Q: How does a nanobody grip a mostly helical surface where greasy side chains lie among charged ones? It has to cover the former without leaving the latter short of partners. The target is a nitroreductase domain-containing protein from a Nitrososphaerota archaeon.

Target sequence: MELFEALRKRRAVRDFTEQAIPDDILMKLAYAARRAPTGGNTPYRRILVVNDRKRIRLIKQVSPGILGQPTALIVIFTDLEVTRELGKLGNVCATIDAGAAAENVALAATDLHLGACFTKSYSETGVKEILNIPDGYRTEVMLQLGYPRKDQPRSMRPREGADATYHNRFSRS

Starting nanobody: QVQLQESGGGLVQAGGSLRLSCAASGNTSNIRVMGWYRQAPGKEREFVAAILRKGVKIYADSVKGRFTISRDNAKNTVYLQMNSLKPEDTAVYYCASLLEDYWGQGTQVTVSS

Predicted structure:
């Protein structure tokens, strides 16, 4: 798929079939996440792929942001010992970089005919305990993944005036 | 390597209360999620409640507001306080370690109308 076609087609998908995503496809999505930038090329980003049905069910129970039945999750989290060594910008860079990694996954999922949705509405404590993520790590974002259920209308956004673009300086007109 | 022992079941009238206990013994260091399932006669086993090691609690919609799960980490014991019991709560209640698939033998709860 061409890049700008993927940008046009990418949307939040929250309703999935029961079809499992093959492991090799999940690893392609993890690869897309790893290709996102990091501040100073520093290894603070961690990527956890979850396709175990028991863990997904439990995570859904602690995650108000999961309304459908995803068949996989990708959790992007940050090693806080590493970001502490980077000084005061470490946390900001790690969070921005996690967003870039998540968007790479969403675009790769679109190309592979998968649905993806960003999820931040979850219990961090609950997700970390279910996934055995220690206290020295911070979850940044979780992606819901699956094959989109057929017959769902595409999400409609306001097309005009929703996001303003300014040139050279901010203006209110 | 883990044994789960339920206690506290019995017969109670509708509107009454019971407190179930589940004591875990053996190699319990890897248990992250403890909870309760129930099975009525002729029905599939259904999720009731779970508690994570750090105290995050999960409830089925059918029991929210009536049941309270808690744990005593020093005793490796999980409790289910069941209030405002209804005849439809009648079932065998099983304690489980949800991620490791250890199960107790079950305890009968019977709610009469």
């Amino acid at each position: 798929m061409e890049l700008f076609e993927a940008l046009r087609k990418r949307r939040a998908v929250r309703d999935f079939t029961e079809q499992a995503i093959p492991d090799d496809i999940l690893m392609k999505l993890a690869y897309a996440a790893r290709r996102a930038p990091t501040g100073g090329n520093t290894p603070y980003r961690r990527i956890l792929v979850v396709n175990d049905r028991k863990r997904i069910r439990l995570i859904k129970q602690v995650s108000p942001g999961i309304l459908g039945q995803p068949t996989a999750l990708i959790v992007i989290f940050t090693d806080l010992e590493v970001t502490r060594e980077l000084g005061k910008l470490g946390n900001v860079c790690a969070t921005i970089d996690a967003g870039a990694a998540a968007e790479n996954v969403a675009l790769a999922a679109t190309d592979l005919h998968l649905g993806a949705c960003f999820t931040k509405s979850y219990s961090e404590t609950g997700v970390k305990e279910i996934l055995n993520i220690p206290d020295g790590y911070r979850t940044e974002v979780m992606l819901q993944l699956g094959y989109p259920r057929k017959d769902q209308p595409r999400s409609m956004r306001p097309r005009e005036g929703a996001d303003a673009t300014y040139h050279n300086r901010f203006s209110r007109s | 390597q883990v044994q789960l022992q339920e206690s506290g079941g019995g017969l109670v009238q509708a509107g009454g209360s019971l407190r179930l206990s589940c004591a875990a013994s053996g190699n319990t260091s890897n248990i992250r999620v403890m909870g309760w399932y129930r099975q009525a006669p002729g029905k599939e086993r259904e999720f009731v409640a779970a508690i994570l090691r750090k105290g995050v609690k999960i409830y089925a919609d059918s029991v929210k507001g009536r049941f309270t799960i808690s744990r005593d980490n020093a005793k490796n014991t999980v409790y289910l306080q069941m209030n405002s019991l209804k005849p439809e709560d009648t079932a065998v209640y099983y304690c489980a370690s949800l991620l490791e698939d250890y199960w107790g033998q079950g305890t009968q709860v019977t709610v009469s109308s």

A: The starting nanobody has no reliable modelled pose. All structures and binding outcomes here are computed, with no experiment behind them. Numbering runs sequentially along each chain, not by an antibody scheme.

Q: Should Lys54 to Gln with Ile58 to Leu, in the nanobody's CDR2, be avoided?

A: Yes, predicted binding drops. The mutant gives up a positive charge and moves a side-chain branch, but neither design docks convincingly, so contacts cannot explain the loss.

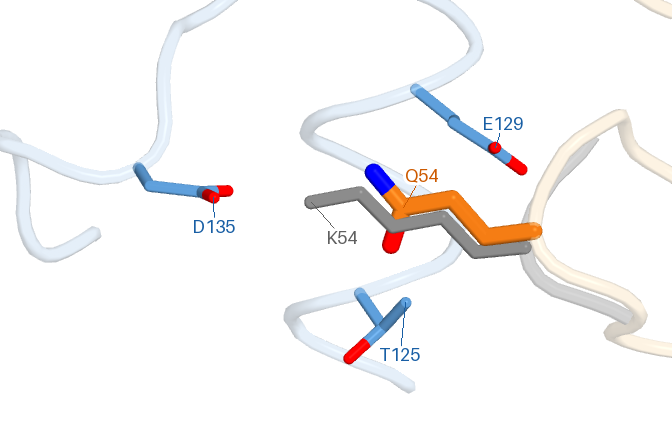
Lys54 to Gln beside target Thr125, Glu129 and Asp135, with the old side chain gray, the new one orange and target residues blue. These views use one predicted model apiece and draw its polar contacts as dashes; some don't hold up in repeat predictions, and the text doesn't count them.

Q: Does the mutant with Arg32 to Ser in CDR1 and Leu52 to Phe in CDR2 outperform the parent?

A: Yes, by a wide predicted margin, and it becomes the parent. A definite pose appears: Ser32 hydrogen-bonds to target Glu129, and Phe52 rests against target Leu58, Val62, Gly126, Glu129 and Ile130. A flat ring plausibly suits this largely nonpolar patch, where glycine leaves room, though either substitution could be responsible.

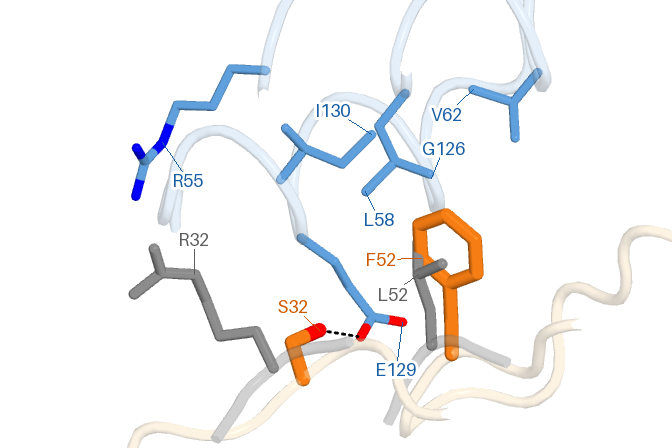
Leu52 to Phe and Arg32 to Ser, with target Leu58, Val62, Gly126, Glu129 and Ile130.

Q: With Phe52 to Leu, Arg53 to Tyr and CDR3's Leu99 to Ile, is the nanobody a weaker or stronger partner?

A: Much weaker, the prediction says, with no dependable pose. Besides the ring's contacts, the parent has Arg53's backbone hydrogen-bonded to target Glu129, and Leu99 against target Lys54, Arg55 and Leu58, with a backbone hydrogen bond to that lysine. Disturbing both nonpolar contacts may be too much.

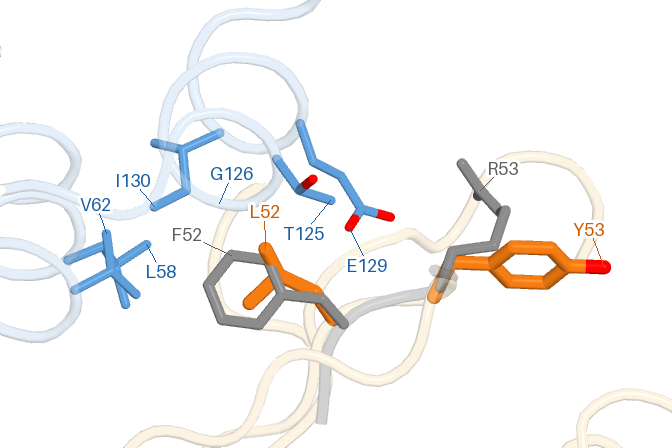
Phe52 to Leu and Arg53 to Tyr, with target Leu58, Val62, Glu129 and Ile130.

Q: In what direction, if any, would Leu98 to Glu with Asp101 to Lys, in CDR3, move binding?

A: Sharply downward in the model, and the pose is lost. The parent's Leu98 only grazes target Lys54 and Leu58, while Asp101 forms a salt bridge with that lysine. Reversing its charge could bring repulsion, and Glu98 puts a charge near a greasy side chain.

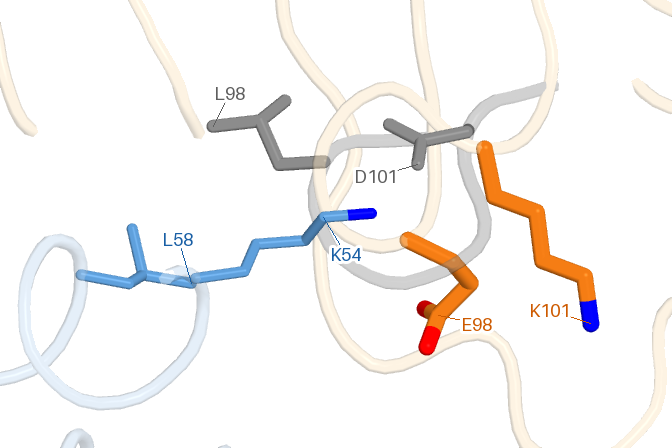
Leu98 to Glu and Asp101 to Lys, overlaid on the parent's pose near target Lys54 and Leu58.

Q: Should Arg53 to Lys, Ile58 to Met and Leu99 to Val be avoided?

A: Together, yes: predicted binding falls steeply and no clear pose remains. Each is chemically conservative, but the parent's Ile58 leans on target Gln61 and Val62, and valine may be too short to reach the helix that Leu99 touches.

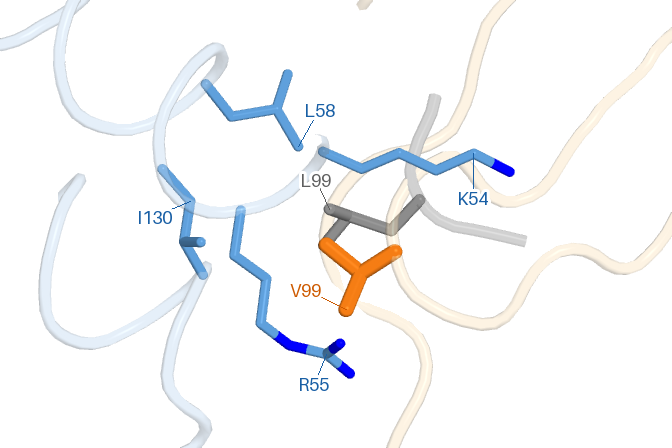
Leu99 to Val, with target Lys54, Arg55, Leu58 and Ile130.

Q: Does the Arg53 to Val, Lys54 to Arg mutant outperform the parent?

A: No, it is predicted to do far worse, without a settled pose. Both parent residues hydrogen-bond to target Glu129 through their backbones. The nanobody's Lys54 also lies against target Thr125 and Glu129 and pairs with Asp135. Arginine keeps that charge, so side-chain shape or the loss of Arg53 may matter.

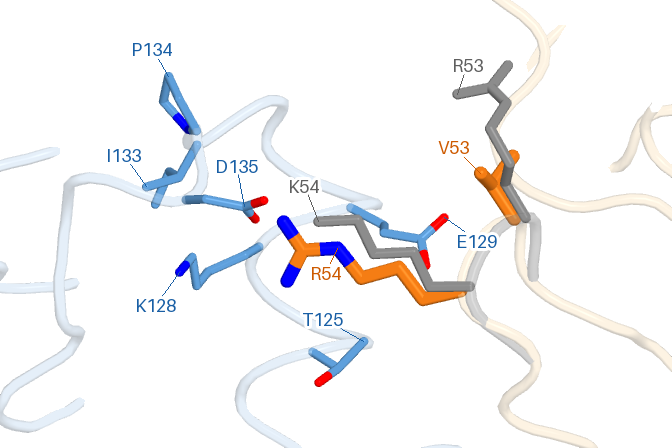
Lys54 to Arg and Arg53 to Val, overlaid on the parent's pose near target Thr125, Glu129 and Asp135.

Q: Do Arg53 to Tyr and Leu99 to Asp make a weaker or stronger partner?

A: Far weaker, it appears from the model, which cannot place it reliably. Aspartate might seem suited to target Lys54 and Arg55, but it removes the greasy surface that met their hydrocarbon stems and target Leu58. Tyr53 may share the blame.

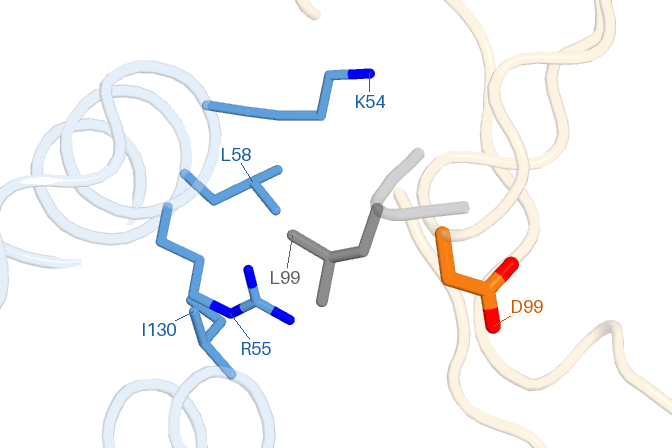
Leu99 to Asp, with target Lys54, Arg55, Leu58 and Ile130.

Q: Which way would Phe52 to Asn, Val56 to Gly and Ile58 to Tyr move binding?

A: Steeply downward, by prediction, with no trustworthy pose. Asparagine replaces the ring with a small polar group, glycine removes the side chain touching target Thr125, and tyrosine adds bulk by target Gln61 and Val62. Any of these could undo CDR2's fit.

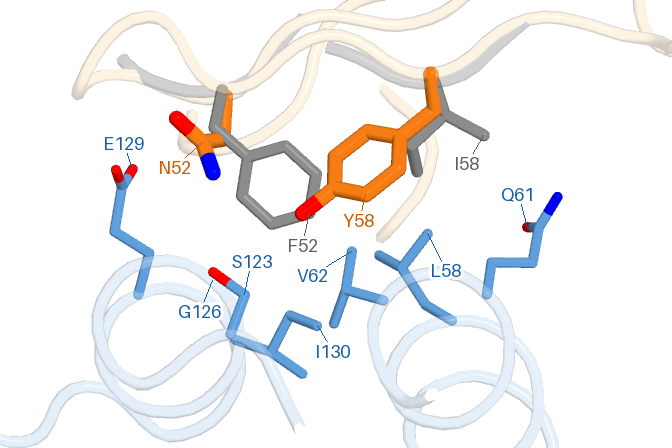
Phe52 to Asn and Ile58 to Tyr, overlaid on the parent's pose near target Leu58, Gln61, Val62 and Ile130.

Q: Should Val33 to Ile, in CDR1, with Ile58 to Pro be avoided?

A: No, predicted binding rises greatly, and this becomes the parent. Val33 touched only target Leu58, whereas the longer Ile33 also reaches Glu129 and Ile130. Pro58 keeps the contacts with target Gln61 and Val62 and may stiffen the backbone. Framework Phe47 now meets target Gln61, Leu98 settles on target Leu58, and Leu99 reaches target Ile130, although the nanobody's Lys54 stops leaning on Glu129. The pair seems to improve the overall seating.

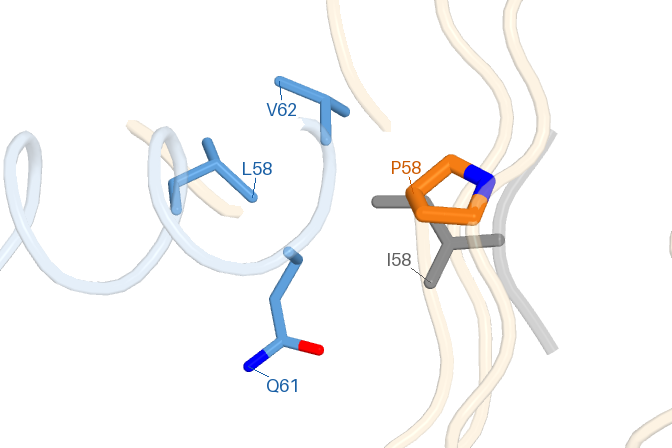
Ile58 to Pro, with target Leu58, Gln61 and Val62.

Q: Does the mutant with Phe52 to Tyr, Leu98 to Arg and Asp101 to Asn outperform the parent?

A: No, it falls far short in the prediction. Arg98 adds a hydrogen bond to target Gln61, but neutral Asn101 cannot keep the salt bridge to target Lys54. Tyr52 and Ile33 lose target Leu58, and Leu99 loses target Ile130. The new bond apparently cannot compensate.

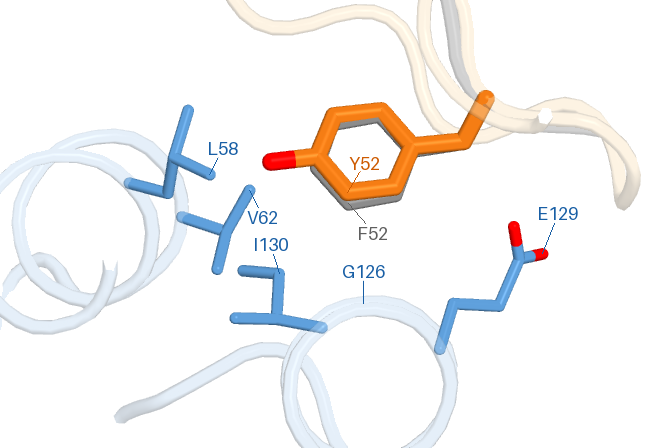
Phe52 to Tyr, with target Leu58, Val62, Gly126, Glu129 and Ile130.

Q: Is the Ser32 to Met, Asp101 to Ile mutant a weaker or stronger partner?

A: Much weaker, as modelled. The hydrogen bond to target Glu129 and the salt bridge to target Lys54 both go, and neither replacement finds a lasting contact. Greasy side chains seem poor substitutes beside these charges.

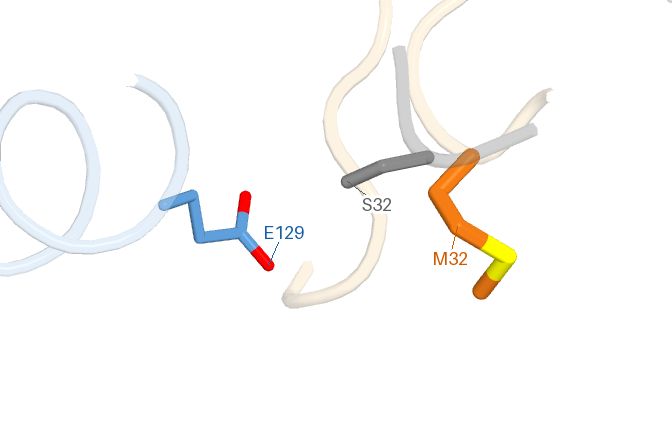
Ser32 to Met, with target Glu129.

Q: In what direction would Ile31 to Val and Met34 to Leu, in CDR1, plus Leu98 to Val move binding?

A: Upward in the prediction, making this the parent. The contacts do not explain it. Positions 31 and 34 make no persistent target contact before or after, and Val98 only brushes target Lys54 and Leu58. Phe52 even loses target Leu58, and Asp101 its salt bridge. Better packing within the nanobody is one possibility.

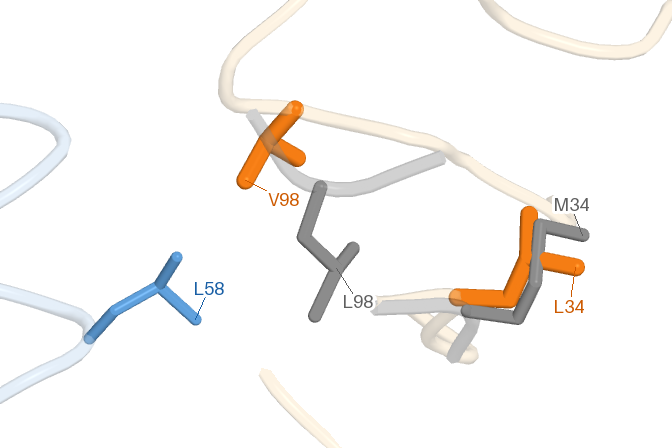
Leu98 to Val and Met34 to Leu, with target Leu58.

Q: Should Leu34 to Met, Phe52 to Leu and Val98 to Leu be avoided?

A: As a set, yes: expected binding drops heavily. Leu98 regains target Leu58 and Asp101 its salt bridge, while Met34 stays off the target. However, Leu52 misses target Val62, and Ser32 and Ile33 no longer press against target Glu129. Coverage around the ring may matter more than that salt bridge.

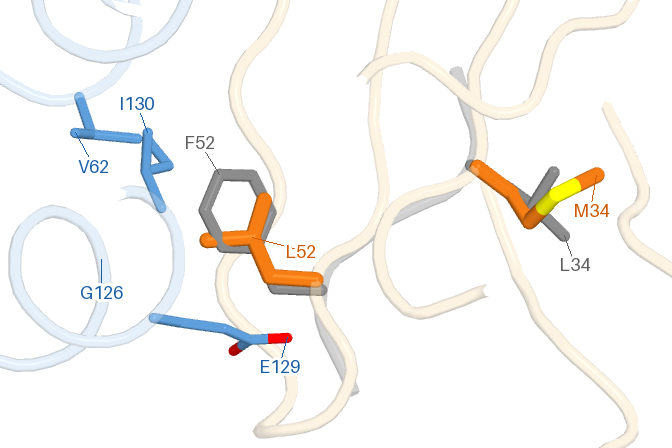
Phe52 to Leu and Leu34 to Met, with target Val62, Gly126, Glu129 and Ile130.

Q: Does the Phe52 to Tyr, Leu99 to Phe mutant outperform the parent?

A: No, it is predicted to underperform badly. Tyr52 keeps the ring's partners, and Phe99 adds target Ile130 to Arg55 and Leu58. Yet Ile33 loses target Glu129 and Ile130, and Ser32 no longer nestles against Glu129. The extra bulk may displace CDR1.

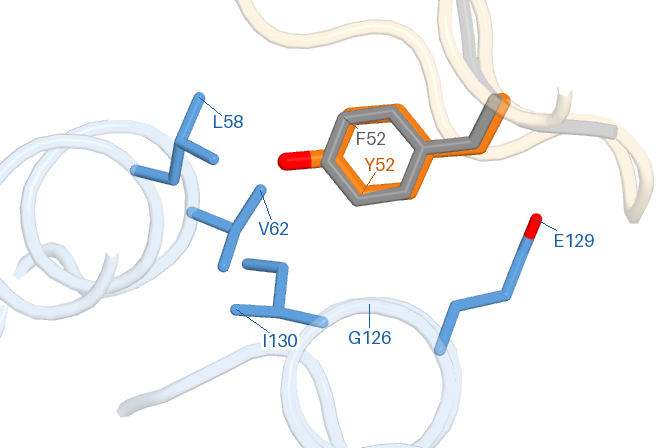
Phe52 to Tyr, with target Leu58, Val62, Gly126, Glu129 and Ile130.

Q: Do Ser32 to Lys and Phe52 to Leu make a weaker or stronger partner?

A: Weaker, according to the model. Despite its charge, Lys32 leaves target Glu129 and hydrogen-bonds to target Asn132, perhaps because it is too long. Leu52 misses target Val62 and Ile130, and Ile33 loses Glu129. Asp101's salt bridge returns without rescuing the mutant.

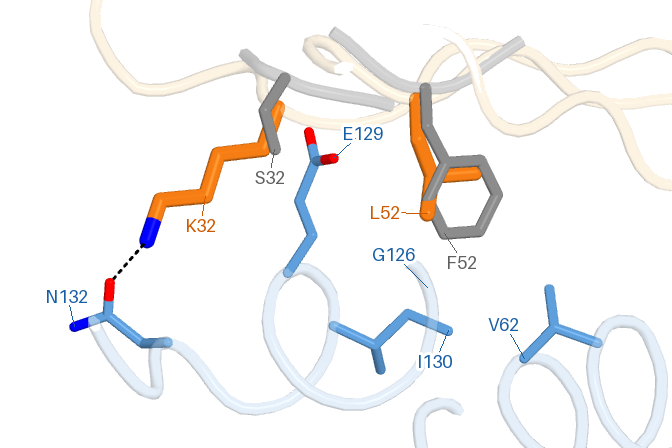
Phe52 to Leu and Ser32 to Lys, with target Val62, Glu129, Ile130 and Asn132.

Q: Which way would Ile33 to Val with Leu99 to Tyr move binding?

A: Far downward in the prediction, leaving no credible pose. Shortening Ile33 probably withdraws it from target Glu129 and Ile130, while tyrosine may fit poorly where leucine met target Arg55 and Leu58.

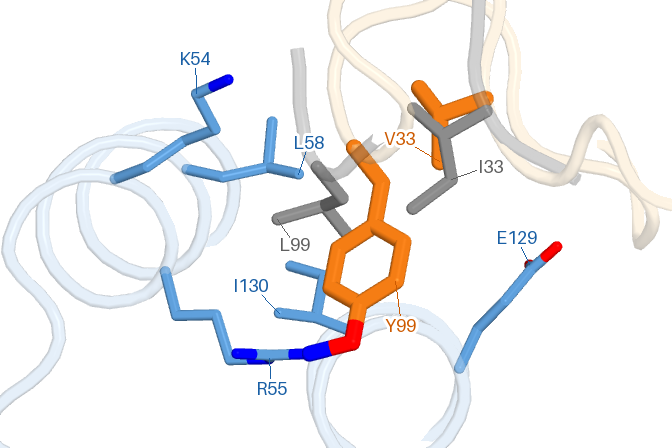
Leu99 to Tyr and Ile33 to Val, with target Arg55, Leu58, Glu129 and Ile130.

Q: Should Phe52 to Tyr with Arg53 to Thr be avoided?

A: Yes, predicted binding declines. Tyr52 touches the same residues as phenylalanine, and Thr53 keeps the backbone hydrogen bond to target Glu129 and adds another. Val98 gains target Lys54, while Ser32 sits less snugly against Glu129. These contacts hardly explain the decline, though burying tyrosine's hydroxyl or losing arginine's charge could cost something.

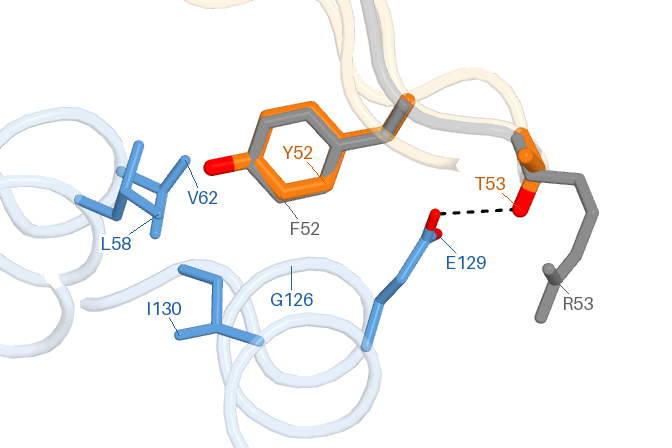
Phe52 to Tyr and Arg53 to Thr, with target Val62, Gly126, Glu129 and Ile130.

Q: Which design comes out best overall?

A: The one carrying Ile31 to Val, Arg32 to Ser, Val33 to Ile, Met34 to Leu, Leu52 to Phe, Ile58 to Pro and Leu98 to Val. It has a well-defined modelled interface and is predicted to bind far better than the start.

Final nanobody: QVQLQESGGGLVQAGGSLRLSCAASGNTSNVSILGWYRQAPGKEREFVAAIFRKGVKPYADSVKGRFTISRDNAKNTVYLQMNSLKPEDTAVYYCASVLEDYWGQGTQVTVSS

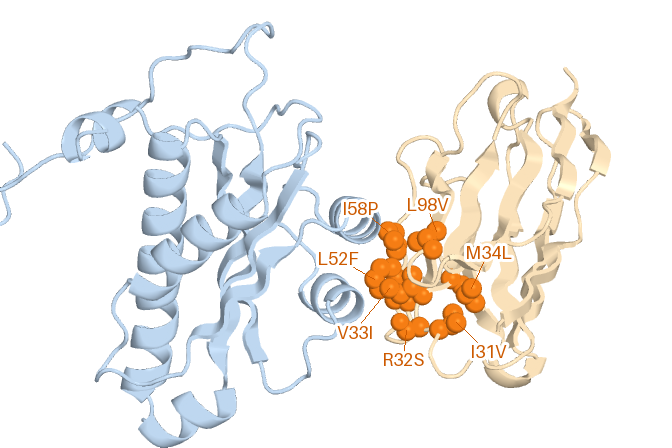
The final complex, with the target pale blue, the nanobody pale orange and side chains that differ from the start as orange spheres.

Q: What does this target want from a binder?

A: The predictions favor closely fitted nonpolar side chains: Phe52 over target Val62, Gly126 and Ile130, Ile33 against Glu129 and Ile130, Pro58 by Gln61 and Val62, and Leu99 on Arg55 and Leu58. The nanobody's Phe47 and Val56 extend the contact to target Gln61 and Thr125, respectively.

They also favor hydrogen bonds to target Glu129, from a small Ser32 and the backbones of Arg53 and Lys54, with that nanobody lysine pairing with target Asp135. Asp101's salt bridge appears dispensable, although every mutant replacing the aspartate fares worse.

They disfavor leucine, asparagine or tyrosine at nanobody position 52, long side chains at 32, and β-branched, aromatic or acidic ones at 99. Because substitutions always come in groups, these preferences are inferred from recurring patterns, and none is established alone.